# Minibinder variants against a Saccharopolyspora SpoVT-AbrB domain protein

The target is a SpoVT-AbrB domain-containing protein from Saccharopolyspora.

Target sequence: MNSSSEYRSYGWWVEHDPNSDRTTLIVGGRIGALRMPAEFAARVHQVLAIHLQAGPVLVDGADWVLLTQPGGRVELPEDLDEVVGVPPGARLALPPLDDPSWISPPRADRPAPSRQVVISAARRARAHAELAMTA

Starting binder sequence: HIITRRELLERTALAFFDAEDLVFDGKLDPKEILRLVKEYEKESKRLFKQYAKHNDDPEIKRLQKYNKKEFKKLKKMARQMIKNQ

Co-folded model of the target and the binder:
């Protein structure tokens, strides 16, 4: 099964170019995304994992992109400068499912966490970093 | 209503993170913070118990134990804030 078919099986809106074998995710309607610097995102992912809420995580340069359930008008807290919402309609290149740029690949039996859960985990990750620095 | 695994995980995570935010933000009266943390803990316990009635899930049992320990820490912090007033 090619990765494009697998991504569609999750209910995601993807476009596949058979000539280049490239798959593009359309963010917003079926899946959301939050972008963070890799080091911070790793701590957020760890917090999510503790709560059994870890979802798909993709490398994009110096950032990680954490996929979330769609929807919600939850504004990013002003104190989370590290976190940028990926706007609805944005396009993200998707590698094959076995590509190492998937830090945490999507799985049919593991839905993405809600946007609010990821934001709350990010606040905890930031709070922990601050406490460790005051030692 | 029989709670799903997904609903349990989301609601208990949010209950914990909301309680944690109250303690770390520290903007409310510490006695009120302790009261609210206890309410979030009560809701979390109810959800885990409701799920356990219909499911035998070792990962969830470990999470429940972790969650219990973490709420104990939050309550201790809130009590210390009361003493420091």
């Amino acid at each position: 099964m090619n990765s494009s078919s697998e991504y569609r099986s999750y209910g995601w809106w993807v476009e596949h170019d058979p000539n280049s074998d490239r798959t593009t995710l359309i963010v917003g309607g079926r899946i959301g995304a939050l972008r963070m610097p890799a080091e911070f995102a790793a701590r957020v992912h760890q917090v999510l994992a503790i709560h059994l809420q870890a979802g798909p995580v993709l490398v994009d340069g110096a950032d990680w992109v954490l996929l979330t359930q769609p929807g919600g008008r939850v504004e990013l807290p002003e104190d989370l400068d590290e976190v940028v919402g990926v706007p609805p309609g944005a396009r993200l290149a998707l590698p094959p499912l076995d590509d190492p740029s998937w830090i945490s690949p999507p799985r049919a039996d593991r839905p993405a966490p809600s946007r609010q859960v990821v934001i709350s985990a990010a606040r905890r990750a930031r709070a922990h970093a601050e406490l460790a620095m005051t030692a | 209503h029989i709670i799903t695994r997904r609903e349990l995980l989301e609601r208990t995570a949010l209950a914990f993170f909301d309680a944690e935010d109250l303690v770390f933000d520290g903007k409310l009266d510490p006695k009120e913070i302790l009261r609210l943390v206890k309410e979030y803990e009560k809701e979390s316990k109810r959800l885990f118990k409701q799920y356990a009635k219909h499911n035998d899930d070792p990962e969830i049992k470990r999470l429940q134990k972790y969650n219990k320990k973490e709420f104990k820490k939050l309550k201790k912090m809130a009590r210390q804030m009361i003493k420091n007033q």

All structures and binding outcomes here are computed predictions, not measurements.

## Helix 3 and the middle of helix 1

The first mutant carries L63->A in binder helix 3, and its predicted affinity is far lower than that of the starting design. L63 rests against target H51 and L52, whereas alanine reaches only L52. Helix 1 gains contacts with target V117 and H51, but binder L9 loses its backbone hydrogen bond to target Q53. Leucine's bulk is probably needed to cover this patch. The starting design remains the current lead.

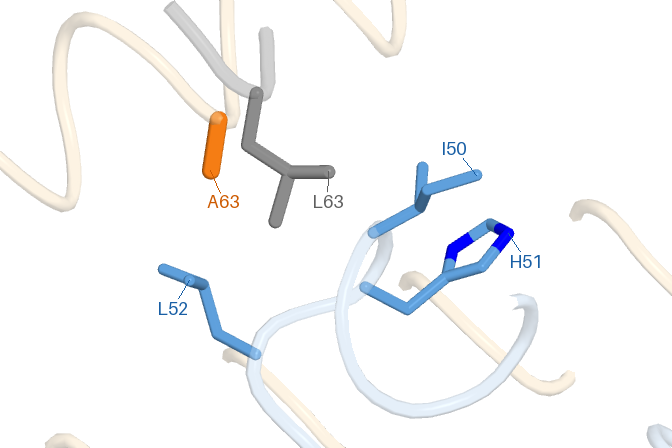
L63->A beside target I50, H51 and L52, with the old side chain in gray, the new one in orange and target residues in blue. In every panel, a dashed line is a polar contact in that particular model; the text counts only contacts that most of the models share.

With D18->Y in helix 1, predicted affinity is higher. The aspartate has no lasting contact with the target, while the tyrosine grazes target Q116 and S120. The longer aromatic side chain may extend the covered surface, though such light contact is only a partial explanation. This mutant becomes the current lead.

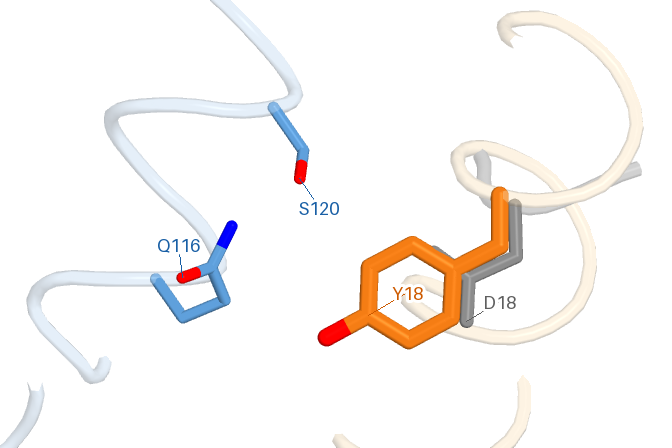
D18->Y with target Q116 and S120.

R6->D/F17->L/I60->V gives higher predicted affinity than the current lead. Binder D6 lies against target P111, as the arginine does. F17 spans target V47, H51, S120, A121 and R124, but leucine retains only S120 and R124, and V60 gives up a faint contact with target L52. Binder F16 and E70 lose their interactions with target R124, and binder D25 its salt bridge to target R123.

These losses do not explain the gain, and no single mutation can take the credit. All three are carried forward with Y18.

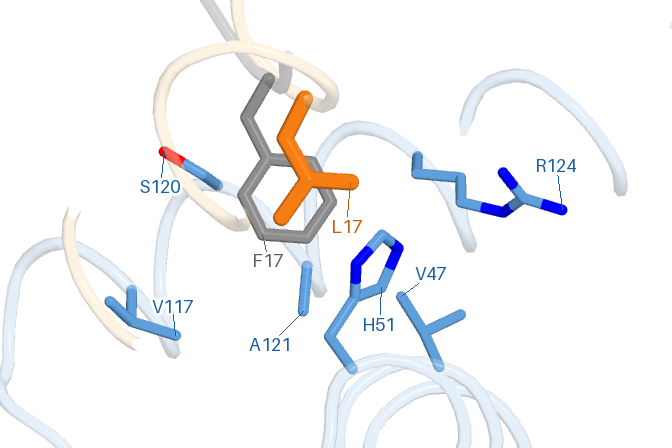
F17->L among target V47, H51, V117, S120, A121 and R124.

## The arginine-facing side and helix 2

For Y18->R/E20->K/D21->N, predicted affinity is lower. Binder E20 and D21 form salt bridges with target R124 and R123, respectively. The mutant removes both and sets the positive K20 beside R124. In exchange, R18 hydrogen bonds to target Q116, N21 hydrogen bonds to the target backbone at S120 and R124, and binder D25 pairs with R123. The poorer charge match plausibly outweighs these additions, although the mutations are not tested separately.

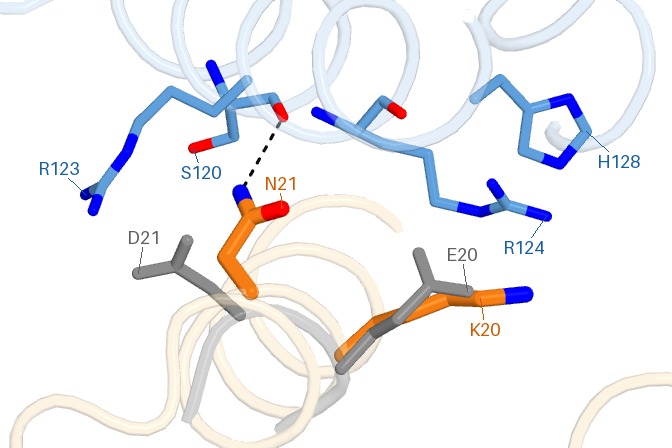
D21->N and E20->K near target S120, R123, R124 and H128.

L36->I, in binder helix 2, leaves predicted affinity about the same. Neither side chain engages the target consistently, and an exchange between similar hydrophobic residues presumably disturbs the fold little. The current lead keeps L36.

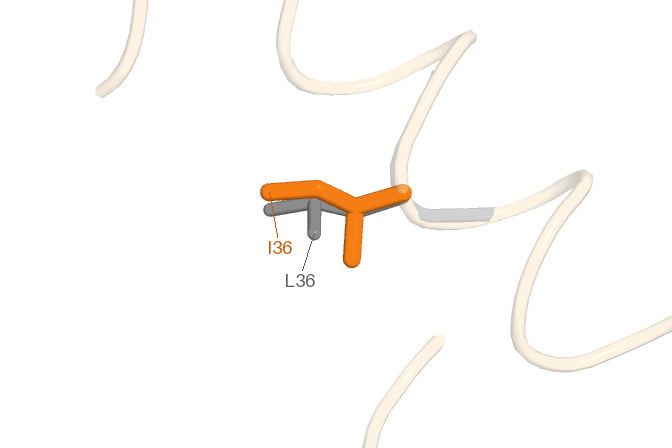
L36->I, with no target residue near enough to be shown.

## Helix 1 from position 9 onward

The A13->S mutant has lower predicted affinity. Both alanine and serine sit against target H51, so the contacts alone do not account for the difference. One possibility is that the hydroxyl is partly buried without a hydrogen bond to repay the loss of water.

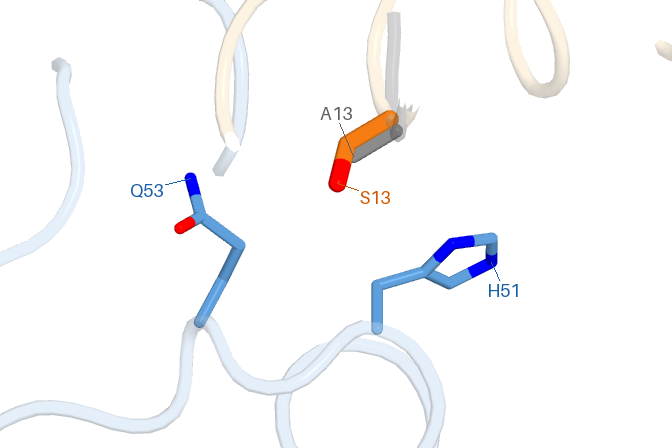
A13->S next to target H51 and Q53.

Combining L9->E/A13->L/F24->H makes predicted affinity far lower. In the current lead, L9 meets target L52, A13 meets target H51, and F24 covers target A127, H128 and L131. The mutant cannot be placed reliably on the target, so its contacts are unknown. A charge at a hydrophobic contact, crowding at position 13 and a more polar ring at position 24 could each contribute.

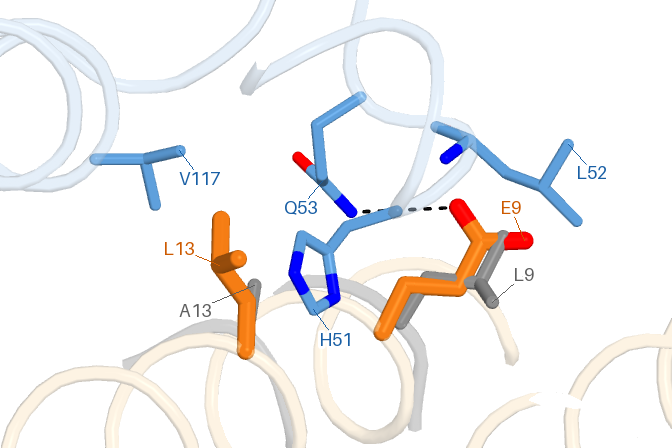
L9->E and A13->L with target H51, L52, Q53 and V117.

After L14->F, predicted affinity is far lower. Leucine fits against target Q116 and V117, while phenylalanine holds only Q116. Binder L17 picks up target H51 and A121, which hints that the helix settles differently. The rigid ring appears to suit this site less well than a branched aliphatic side chain, even though both are hydrophobic.

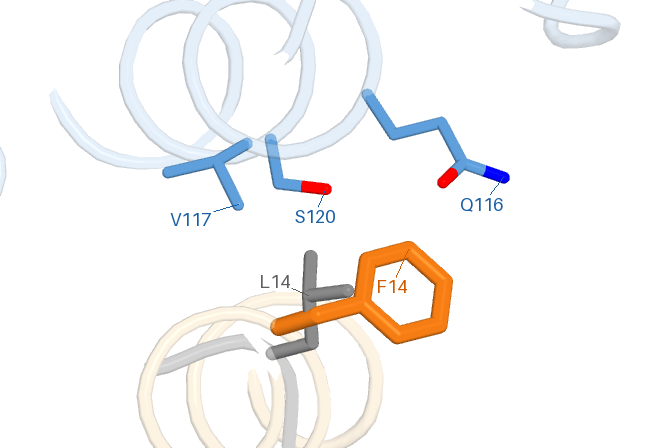
L14->F beside target Q116, V117 and S120.

A13->N yields a much lower predicted affinity. Alanine simply rests on target H51, whereas asparagine adds hydrogen bonds to that residue, including its backbone, and to target Q53. Binder L9 also gains contact with Q53, and binder F16 and Y66 with target R124. Extra contacts therefore need not mean a better design. Together with the serine result, this suggests that position 13 prefers a small nonpolar side chain.

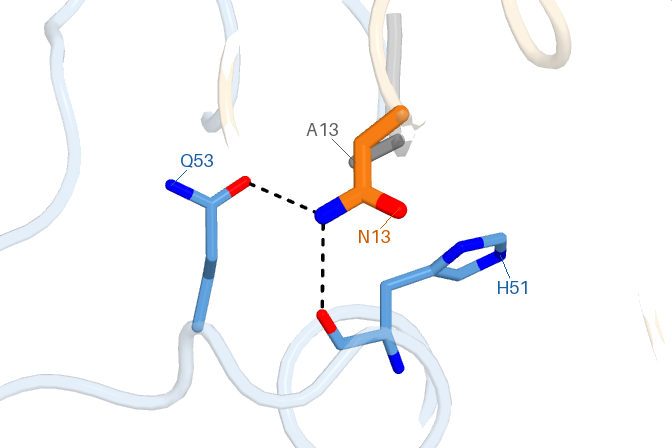
A13->N with target H51 and Q53.

With L9->Y, predicted affinity falls far below that of the current lead. Leucine makes a hydrophobic contact with target L52, but the tyrosine mutant has no dependable modelled binding position to compare. Its large ring and hydroxyl may be hard to accommodate here.

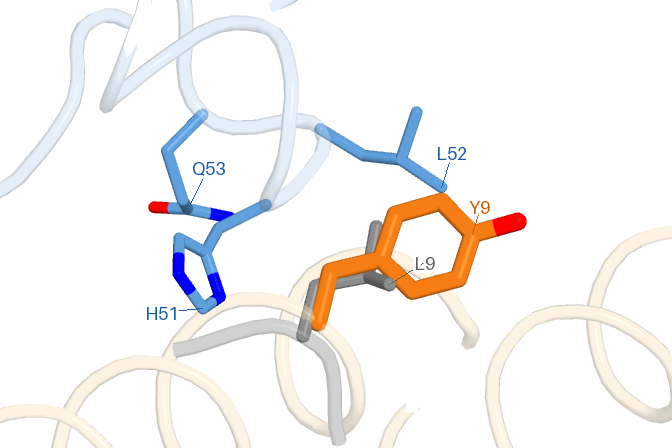
L9->Y near target H51, L52 and Q53.

## Around target R124 and S114

E20->D shortens an acidic side chain in helix 1, and predicted affinity is higher. Aspartate keeps both the packing and the salt bridge with target R124. Binder F16 now also reaches R124, and binder L17 reaches target A121, although binder D25 comes near the like-charged target D79. The shorter acid may let its neighbors sit more snugly while preserving the charge pair. D20 joins the current lead.

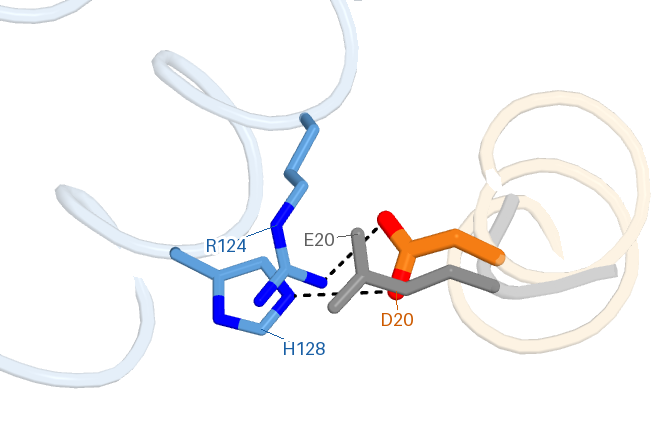
E20->D beside target R124 and H128.

The E10->K/Y18->F/D20->L mutant shows far lower predicted affinity. Binder E10 hydrogen bonds to target S114, whereas lysine only skims target Q53, S114 and V117. F18 lies on target Q116 just as Y18 does in the current lead. L20 still touches target R124 but cannot form the salt bridge, and binder F16 and F24 lose target R124 and H128, respectively. The missing charge pair is a plausible cause, but this mutant does not isolate it.

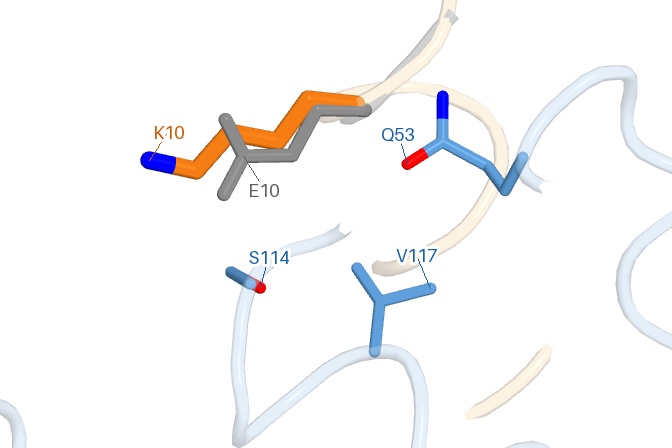
E10->K from the triple mutant, with target Q53, S114 and V117.

For L17->P/E59->Y/Y66->I, predicted affinity is much lower. In the current lead, L17 sits on target S120, A121 and R124, while E59 and Y66 in helix 3 meet target L52 and I50. No trustworthy complex emerges for the mutant. Proline lacks the backbone NH that a helix relies on and may distort helix 1, though the helix 3 mutations could also matter.

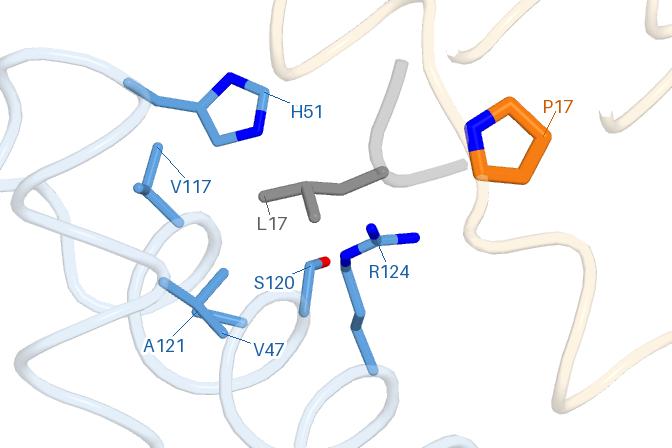
L17->P, overlaid on the current lead's pose, among target V47, H51, V117, S120, A121 and R124.

E10->K on its own leaves predicted affinity essentially unchanged. The hydrogen bond to target S114 again gives way to glancing contacts with target Q53, S114 and V117, so that bond seems dispensable. The drop with E10->K/Y18->F/D20->L thus probably involves the other mutations, alone or in combination. E10 is retained.

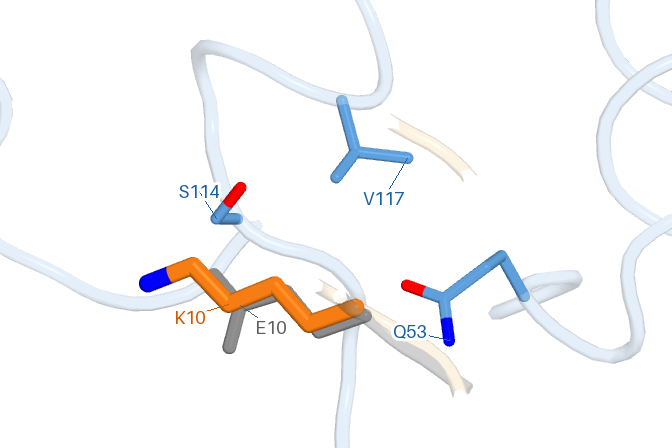
E10->K as a single mutation, with target Q53, S114 and V117.

## Helix 1 beside target L52

With L9->V, predicted affinity stays about level with the current lead. Valine preserves the contact with target L52. Set against tyrosine, and more tentatively the glutamate in a triple mutant, this suggests that a modest aliphatic side chain matters more than its exact length. The current lead keeps L9.

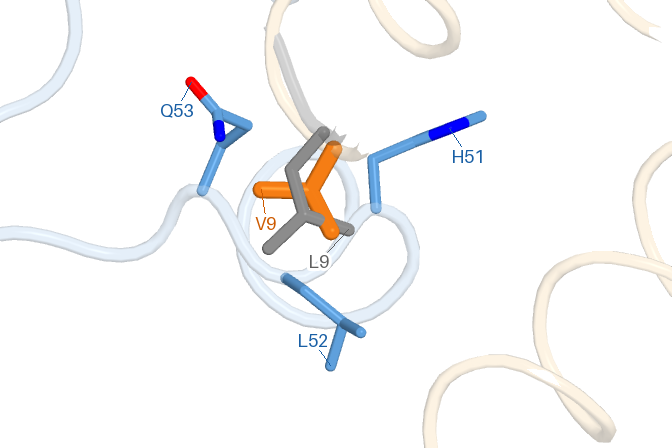
L9->V beside target H51, L52 and Q53.

R5->N makes no appreciable difference to predicted affinity. Arginine only brushes target L52, and asparagine has no persistent target contact. Elsewhere, binder L9 loses L52, while binder A13 gains target Q53 and binder R62 hydrogen bonds to the backbone of target I50. These shifts may offset one another, and the mutation is not carried forward.

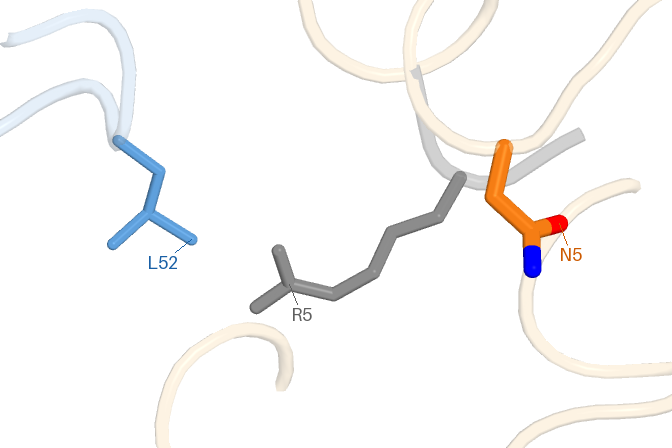
R5->N with target L52.

## The rim near target R123, and the H51 and R124 contacts

D25->Q/G26->S/Y40->H has about the same predicted affinity as the current lead. Binder D25 forms a salt bridge with target R123 but lies near the acidic target D79. Glutamine removes both the attraction and the repulsion, hydrogen bonds to target R126 and the R123 backbone, and touches target A127, which may be an even trade. Binder positions 26, in a loop, and 40, in helix 2, make no stable target contact before or after. None of these mutations is kept.

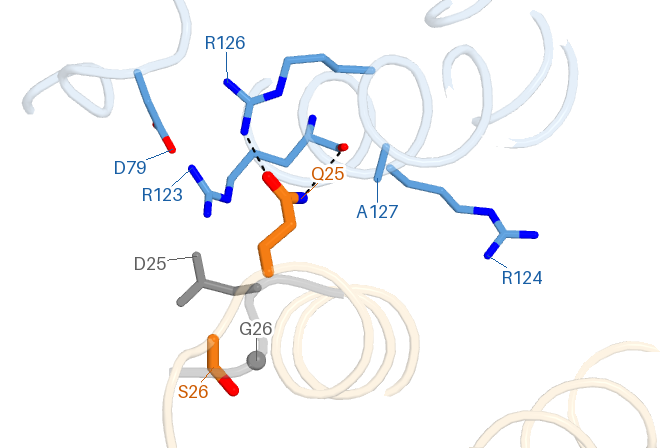
D25->Q and G26->S near target D79, R123, R124, R126 and A127.

With A13->T/D20->N/E70->D, predicted affinity is far lower. T13 keeps target H51 and adds target Q53. N20 replaces the salt bridge to target R124 with a hydrogen bond, while D70 preserves the bridge that E70 makes to the same arginine in the current lead. Binder F24 loses target H128. A larger polar residue at 13 and a lost charge at 20 both echo earlier declines, but their effects cannot be separated here.

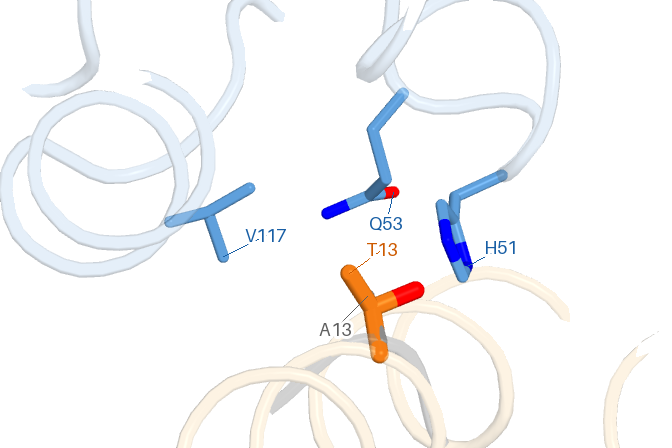
A13->T beside target H51, Q53 and V117.

## The whole interface

The best design overall carries R6->D/F17->L/D18->Y/E20->D/I60->V. Its predicted affinity is far higher than that of the starting design, and its interface is modelled with confidence.

Final binder sequence: HIITRDELLERTALAFLYADDLVFDGKLDPKEILRLVKEYEKESKRLFKQYAKHNDDPEVKRLQKYNKKEFKKLKKMARQMIKNQ

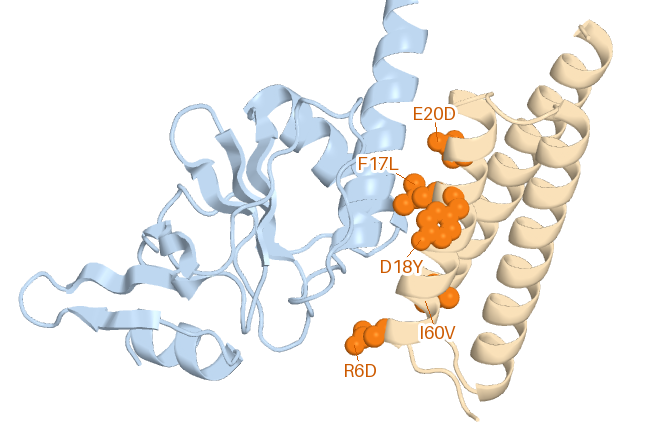
The final complex, with the target in pale blue, the binder in pale orange and side chains that differ from the start as orange spheres.

The predictions favor a binder whose helix 1 lays well-sized hydrophobic side chains along the target. That means leucine or valine at 9 against target L52, alanine at 13 against target H51, and leucine at 14 against target Q116 and V117. Tyrosine is preferred to aspartate at 18, beside Q116. Binder F16, L17 and F24 continue the modelled surface, though their individual contributions are not isolated. From helix 3, leucine at 63 is strongly favored over alanine for covering target H51 and L52, flanked by binder E59 and Y66.

Acids are favored opposite the target's arginines: binder D20 and E70 face R124, and binder D21 faces R123. The clearest evidence is at position 20, where aspartate outperforms glutamate and every mutant lacking the acid fares worse, albeit alongside other mutations. Binder positions 5, 10, 25, 26, 36 and 40 can tolerate the substitutions tried.

The predictions argue against aromatic rings at 9 or 14, larger or polar residues at 13, and truncation at 63. With less certainty, they also argue against proline within helix 1 and a neutral or positive side chain at 20.